# Nanobody design against phosphopantetheine adenylyltransferase

Target, phosphopantetheine adenylyltransferase: MNLNNRMAVCPGSYDPVTNGHLDVIGRAAAIFDEVVVGVVNLPIRKGKTLFTAEERIGFIERATEHLGNVRAEAFSNLLVDFAQDLGAKSIVKGLRAISDFEYELEMHQLNRRQAPDVESVYLMASPQYSFLSSSGVKELATFGGNIQDLVPDYVAARLKEELSR

Starting nanobody (both chains are numbered sequentially): QVQLVESGGGLVQPGGSLRLSCAASGITFSISWAGWYRQAPGKQRELVARSYPPDITIYADSVKGRFTISRDNDKSTVYLQMNSLKPEDTAVYYCNIARTDMMTDELLESWGQGTQVTVSS

The predicted pose of the binder on its target:
Amino acid sequence: MNLNNRMAVCPGSYDPVTNGHLDVIGRAAAIFDEVVVGVVNLPIRKGKTLFTAEERIGFIERATEHLGNVRAEAFSNLLVDFAQDLGAKSIVKGLRAISDFEYELEMHQLNRRQAPDVESVYLMASPQYSFLSSSGVKELATFGGNIQDLVPDYVAARLKEELSR
Amino acid sequence: QVQLVESGGGLVQPGGSLRLSCAASGITFSISWAGWYRQAPGKQRELVARSYPPDITIYADSVKGRFTISRDNDKSTVYLQMNSLKPEDTAVYYCNIARTDMMTDELLESWGQGTQVTVSS
């Protein structure tokens, strides 16, 4: 199998995408020739996500249309199999702290057992996003917190709509 | 290994005050969410307050204006100052320290053993 070393996968649930995710995706897009944002769409998790896979892809596509080398695609198989099916050499993730590294080292070793030819690449998170996650944004929105700088404006609007139901 | 040590609970009269403390070890506290939950007998555990680094806080409506969450990153400790206590604040209070994976949103939580707060005349 001849994997493309200039192609990266940025995996995640992206429920919804945050500015922390977009920071990592944008930096990957500056390093690699092609970036595929892999949106997790597992049947067992249906009904546990706030947004459908199609909605999550749409948010990402809108937020990354200016980059030119980024696309989004849902997947429901193992991450390393998804990367191999795309022909991508690299899986790109963000790191915030030493405890992130310890967790990611464990996951990396599991991934290498399944697909030793797929590499993990880690980008240091920007400090302003070190606490940021989709779950954090959803909690802040539920309690009336300000999320305007944490997600794209249209995502913020959709969050307020979904969480008011 | 993450360890959470809670203190400051007890028995207090209505209108009184208590300060809860939770000291964390074995975790990078400065980037973690730190919070307090409570559970009264026969009820679901509920969020009381949460501190997001560096300075974002949220509160349940029932405690807003009476309770103040704060953190000391140098001591890896989160505090809950509880003023104007009411009988309905009676519960076991649990410290919660959490992070999520930035890409997968998997919740990585640690819970304290709980400290009893009793407000009665």

All structures and binding outcomes here come from computed models of the complex, not from measurements.

## The binder loops around target F131

P53N/I56Y/R99D: a far worse binder than the starting baseline, by prediction. In the baseline, binder P53 and I56 rest against target F131, with I56 also reaching L140. Binder R99 hydrogen bonds to target S99 and forms a salt bridge with D100. The variant has no reliable pose. An aspartate facing target D100 could be repelled, and tyrosine may crowd position 56, but the effects cannot be separated.

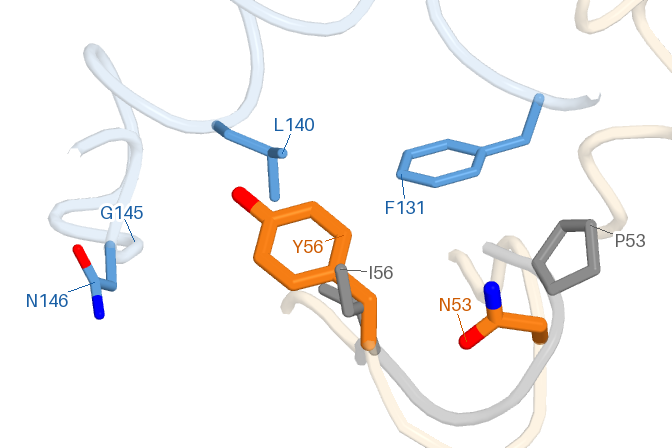
I56Y and P53N laid onto the earlier pose near target F131 and L140, with old side chains gray, new ones orange and target residues blue. The close-ups each come from a single predicted structure, whose polar contacts are dashed; only those that persist from model to model count as bonds in the text.

Carrying W33Y/Y52F/T104V, the binder is probably weaker than the baseline. Binder W33 hydrogen bonds to the backbone of target F131 and lies against S135 and G136. Binder Y52 touches target F131 and L140 and hydrogen bonds to E139, while binder T104 bonds through its backbone to target S13. The modelling settles on no clear placement for this variant. Phenylalanine lacks the hydroxyl needed for the E139 bond, which is one possible cause.

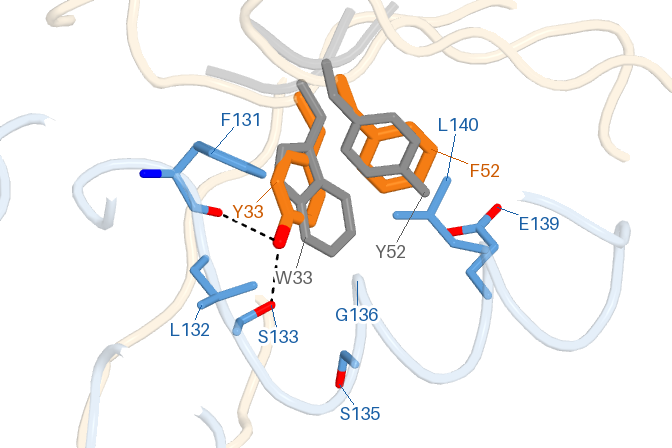
W33Y and Y52F with target F131, S135, G136, E139 and L140.

## CDR3 and the neighbouring CDR1

Carrying E106R, the binder is expected to attach to the target more firmly. Binder E106 makes no lasting contact, whereas arginine reaches target Y103 and lies against it. Its long side chain suits an aromatic face, and the charge reversal may also help near the acidic target residues D100 and E104. Binder T100 and M102 lose their packing on target S133 and G94, respectively. This variant becomes the baseline.

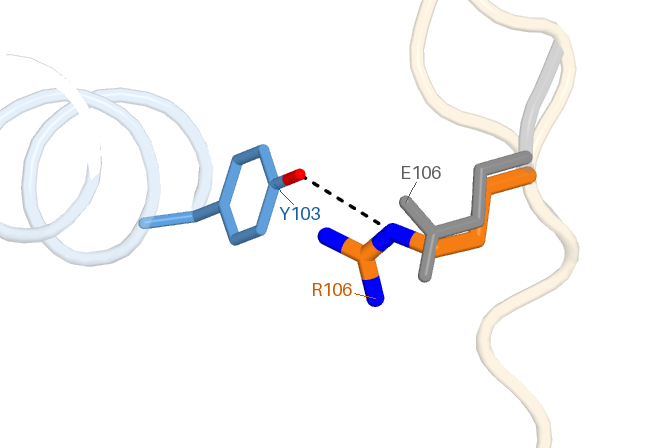
E106R with target Y103.

As far as binding the target goes, W33P/P53T/M103F is predicted to be beneficial. Binder M103 touches target P11 and K93. Phenylalanine keeps the main-chain hydrogen bond to target S13 and spreads across Y14, H21, V24, K93 and G94, suggesting that a rigid ring fills this partly hydrophobic pocket well. Binder T53 meets target F131 as proline does. Binder P33 only grazes F131, giving up the tryptophan's hydrogen bond and packing, and binder T100 and D105 stop hydrogen bonding to target S133. The ring is a plausible source of the gain, though it is not tested alone. All three replacements enter the baseline.

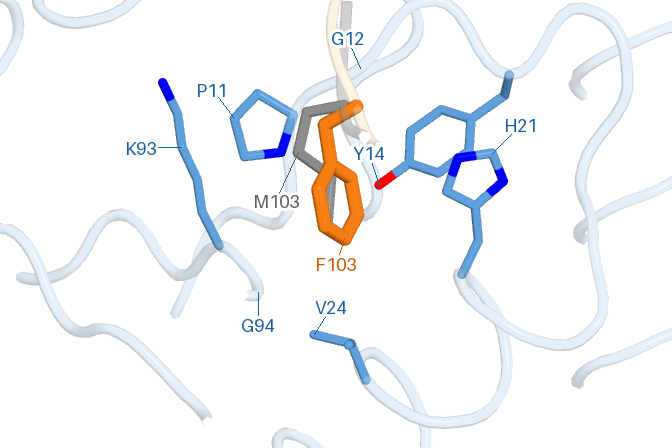
M103F with target P11, Y14, H21, V24, K93 and G94.

The M102T variant's modelled binding is weaker than the baseline's. Binder M102 lies against target G20, H21 and R96, with its backbone hydrogen bonded to H21. Threonine instead touches and hydrogen bonds to target E104, and the whole pose shifts, pulling binder I31 off target R96 and S130. The long, flexible methionine appears to seat the loop in a way that a short polar side chain cannot.

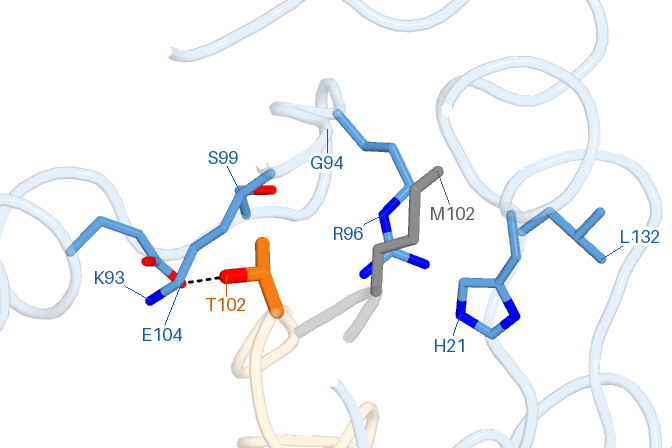
M102T with target H21, G94, R96 and E104.

I31K: a worse binder in the prediction. Binder I31 sits against target R96, A97 and S130, while lysine only brushes R96, S130 and F131. Trading a compact hydrophobic group for a positive charge beside an arginine likely explains the poorer fit.

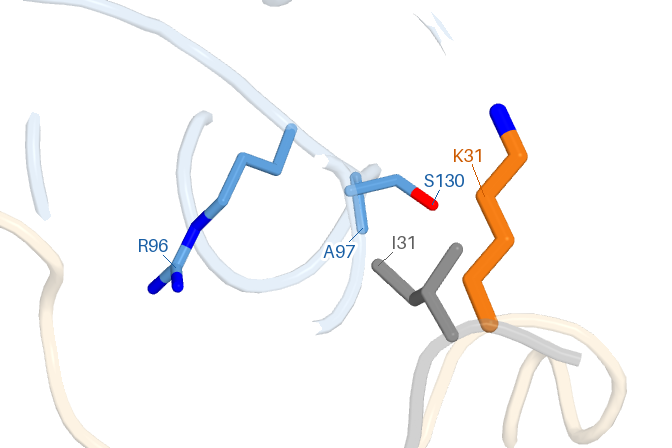
I31K with target R96, A97 and S130.

Carrying S32Y/L107S, the binder is probably stronger than the baseline. Binder S32 has no persistent partner, but tyrosine is long enough to hydrogen bond to target S99. Binder position 107 makes no stable contact before or after. Binder R99 gives up its bonds to target S99 and D100, but also leaves the like-charged R96. Meanwhile, binder T104 gains a backbone bond to target S13, and binder D105 engages target S134 and S135 more closely. The benefit could come from the tyrosine, from a resettled CDR3, or both. The pair is carried forward.

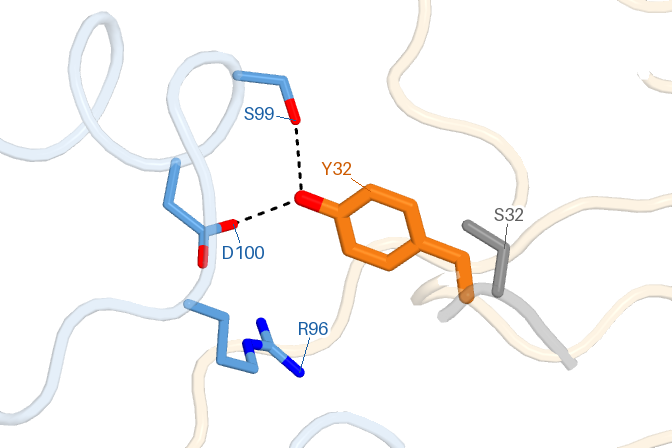
S32Y with target R96, S99 and D100.

Carrying Y52F/F103R, the binder is expected to attach much less firmly, and no dependable pose emerges. The first replacement removes the hydroxyl that bonds to target E139. The second puts a charge where the binder's phenylalanine meets target Y14, H21, V24 and G94. Burying arginine there, close to target K93, is likely to be costly, although either change may contribute.

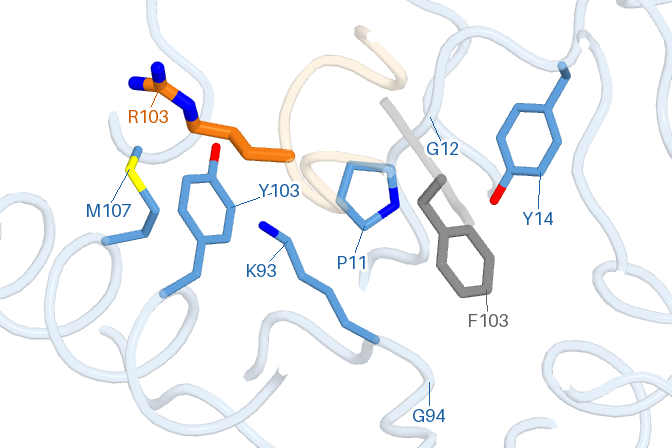
F103R laid onto the earlier pose near target Y14, K93 and G94.

For predicted binding, T28V/Y32N is roughly neutral. Binder T28 has no regular contact in the baseline, and valine just skims target A97. Binder N32 hydrogen bonds to target R96 in place of the tyrosine's bond to S99, while binder T100 loses its backbone bond to R96. The exchanges may cancel, suggesting that position 32 need not be aromatic. The baseline is unchanged.

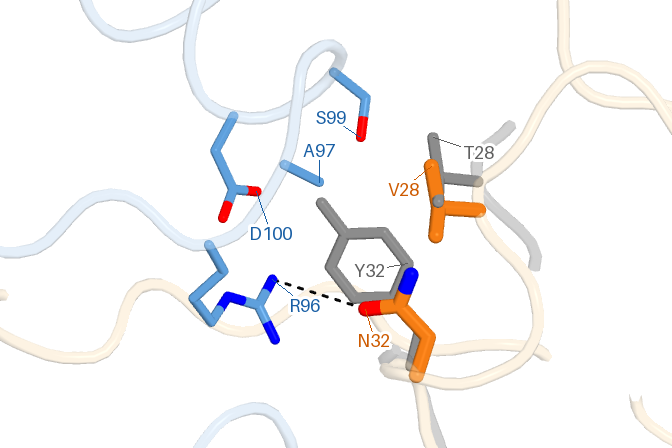
Y32N and T28V with target R96, A97 and S99.

The D101G variant's computed binding is weaker than the baseline's. Binder D101 sits near the like-charged target E104, so removing it might seem helpful. Glycine, however, hardly touches target R96, and the backbone bonds from binder F103 and T104 to target S13 disappear. Binder D105 picks up a bond to S13 but stops packing on S134. Glycine's flexibility may loosen the loop enough to outweigh any relief of repulsion.

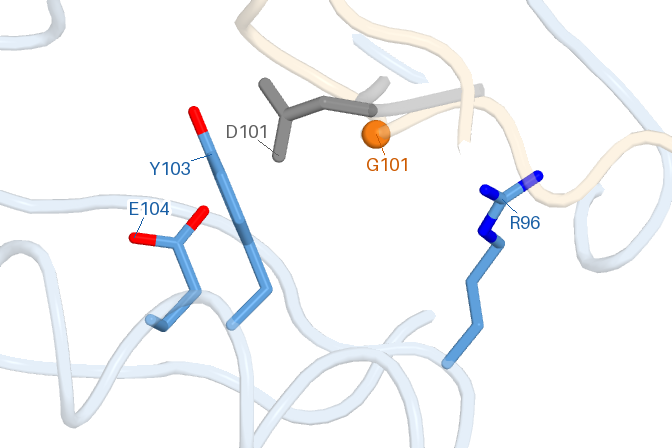
D101G with target R96, Y103 and E104.

P33W/R106L: a worse binder, according to the model. The restored tryptophan recovers its bond to the backbone of target F131 and its packing on S135 and G136. Leucine still touches target Y103 but cannot make the hydrogen bond that binder R106 forms in the baseline. Binder I31, Y32 and T104 also lose contacts with target R96, S99 and S13, respectively. The tryptophan's contacts do not rescue the pair, and which replacement does the harm is unresolved.

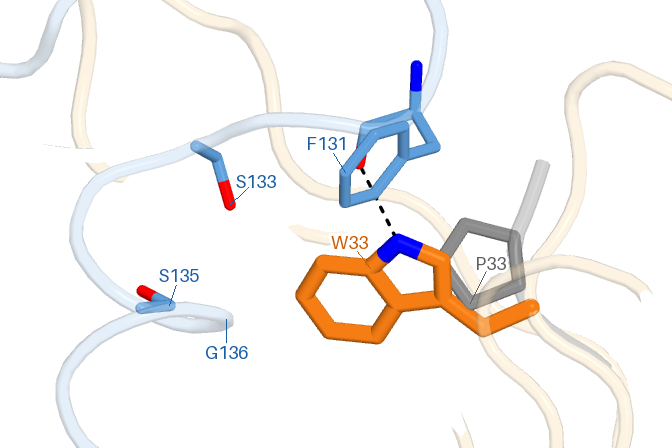
P33W with target F131, S135 and G136.

## CDR2 and the target helix around E139

Carrying Y52F/D101E/D105G, the binder is probably far weaker than the baseline. Binder F52 keeps the tyrosine's packing on target F131, G136 and L140 and touches E139, but no longer hydrogen bonds to it. Binder E101 reaches target Y103 while remaining near the like-charged E104. Glycine at 105 abandons the aspartate's packing on target S134 and S135 and its hydrogen bonds to S135. Losing polar anchors in both CDR2 and CDR3 plausibly accounts for the large drop.

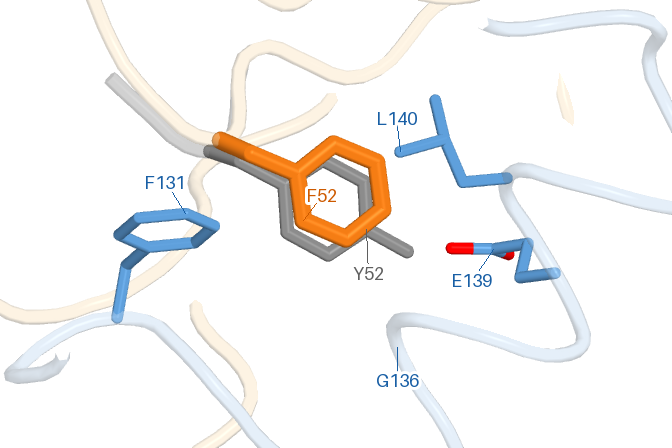
Y52F with target F131, G136, E139 and L140.

Carrying I56N, the binder is expected to attach with about equal firmness. Binder I56 rests on target F131 and L140. Asparagine keeps L140 and trades F131 for contact with target N146, including a hydrogen bond to its backbone. This position seems to accept either hydrophobic packing or a polar bond. The baseline retains isoleucine.

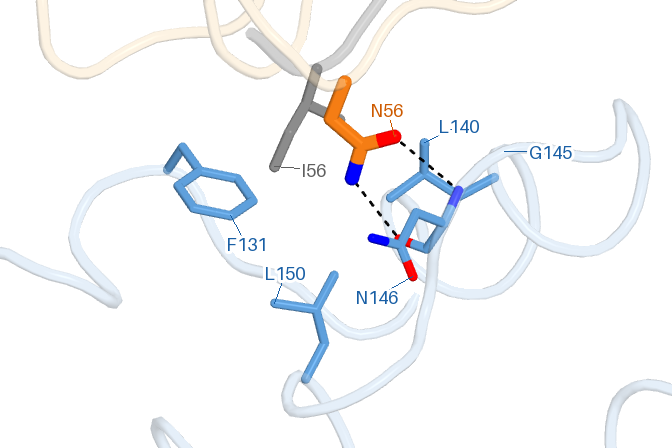
I56N with target F131, L140 and N146.

As far as binding goes, Y52G/I58F is predicted to be highly detrimental. Glycine removes the binder tyrosine's ring along with its bond to target E139. Phenylalanine adds bulk where binder I58 fits against target E139, L140 and F143. A cavity beside an overfilled spot is a reasonable guess, but there is no trustworthy pose to check it against.

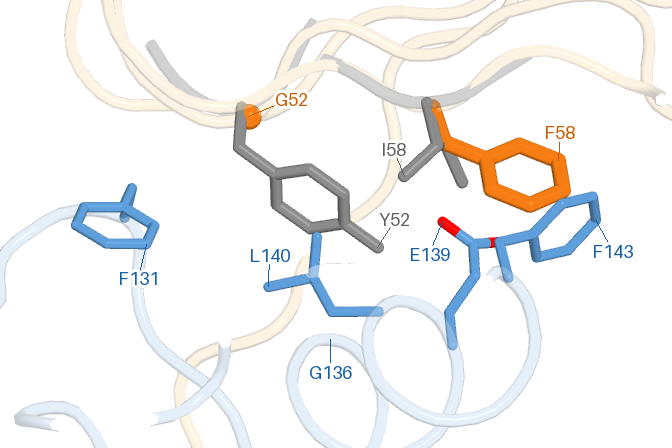
I58F and Y52G laid onto the earlier pose near target F131, E139, L140 and F143.

The T28V/R50I/I56T variant's modelled binding is far weaker than the baseline's, and its placement is uncertain. Binder R50 lies against target E139 and forms a salt bridge with it, which isoleucine cannot do. Threonine also reduces the hydrophobic surface offered to target F131 and L140. Since T28V and another polar residue at 56 appear in neutral variants, the lost salt bridge is the leading suspect.

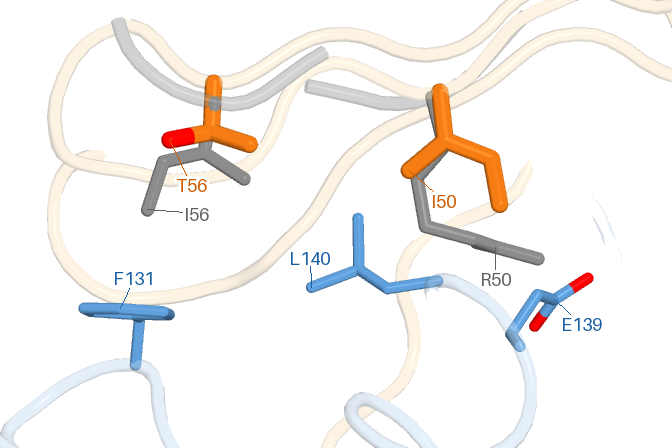
I56T and R50I with target F131, E139 and L140.

Y52L/T104G/R106G: a far worse binder by prediction, with no well-defined pose. Leucine cannot reproduce the binder tyrosine's bond to target E139, and glycine at 106 removes the side chain that bonds to target Y103. Binder T104 contacts target S13 through its backbone, which glycine could do in principle, but the added glycines may leave CDR3 too mobile.

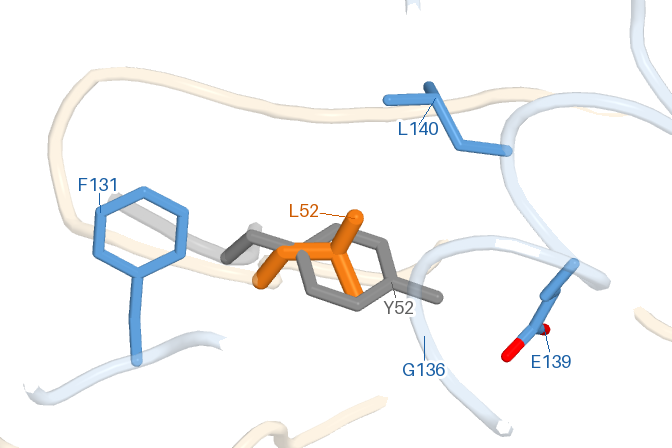
Y52L with target F131, G136, E139 and L140.

Carrying Y52F/I58L/D101H, the binder is probably weaker than the baseline. Binder F52 stays against target G136 and L140 but loses F131 and the E139 bond. Binder L58 preserves the isoleucine's contacts with target E139, L140 and F143. Binder H101 touches target Y103 and replaces the like-charge pairing with a hydrogen bond to E104, and binder D105 gains a salt bridge to target R45. These gains apparently fail to offset the losses at 52 and in CDR3, where binder T100, T104 and D105 lose contacts with target S133, S13 and S134, respectively.

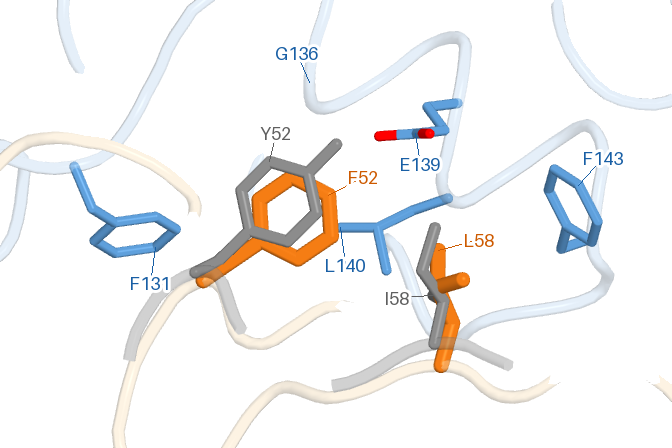
Y52F and I58L with target F131, G136, E139, L140 and F143.

## The whole interface

The best design carries S32Y/W33P/P53T/M103F/E106R/L107S. It is predicted to bind far better than the starting nanobody, although its modelled interface is only moderately certain.

Final nanobody: QVQLVESGGGLVQPGGSLRLSCAASGITFSIYPAGWYRQAPGKQRELVARSYTPDITIYADSVKGRFTISRDNDKSTVYLQMNSLKPEDTAVYYCNIARTDMFTDRSLESWGQGTQVTVSS

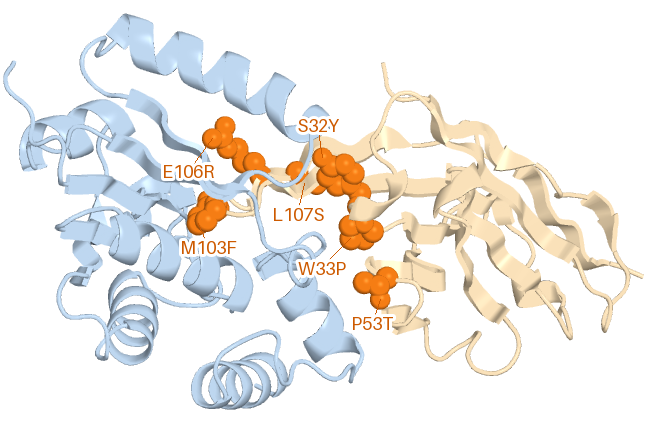
The final complex, with the target pale blue, the binder pale orange and side chains that differ from the start as orange spheres.

Along the target helix, the predictions favor binder R50 and Y52 as partners for target E139, with hydrophobic L47 and I58 covering target F143. Every variant that replaces R50 or Y52 fares worse, though always alongside other replacements. Binder position 56 accepts isoleucine or asparagine.

In CDR3, they favor a long hydrophobic side chain at 102 near target H21 and R96, an aromatic ring at 103 against target Y14, H21 and V24, and backbone bonds to target S13. Aspartate at 105 suits target S135, and arginine at 106 suits target Y103. In CDR1, they favor a compact hydrophobic residue at 31 and allow tyrosine or asparagine at 32.

The predictions argue against glycines in CDR3, threonine at 102, positive charge at 31 or 103, and any loss of the polar partners of target E139.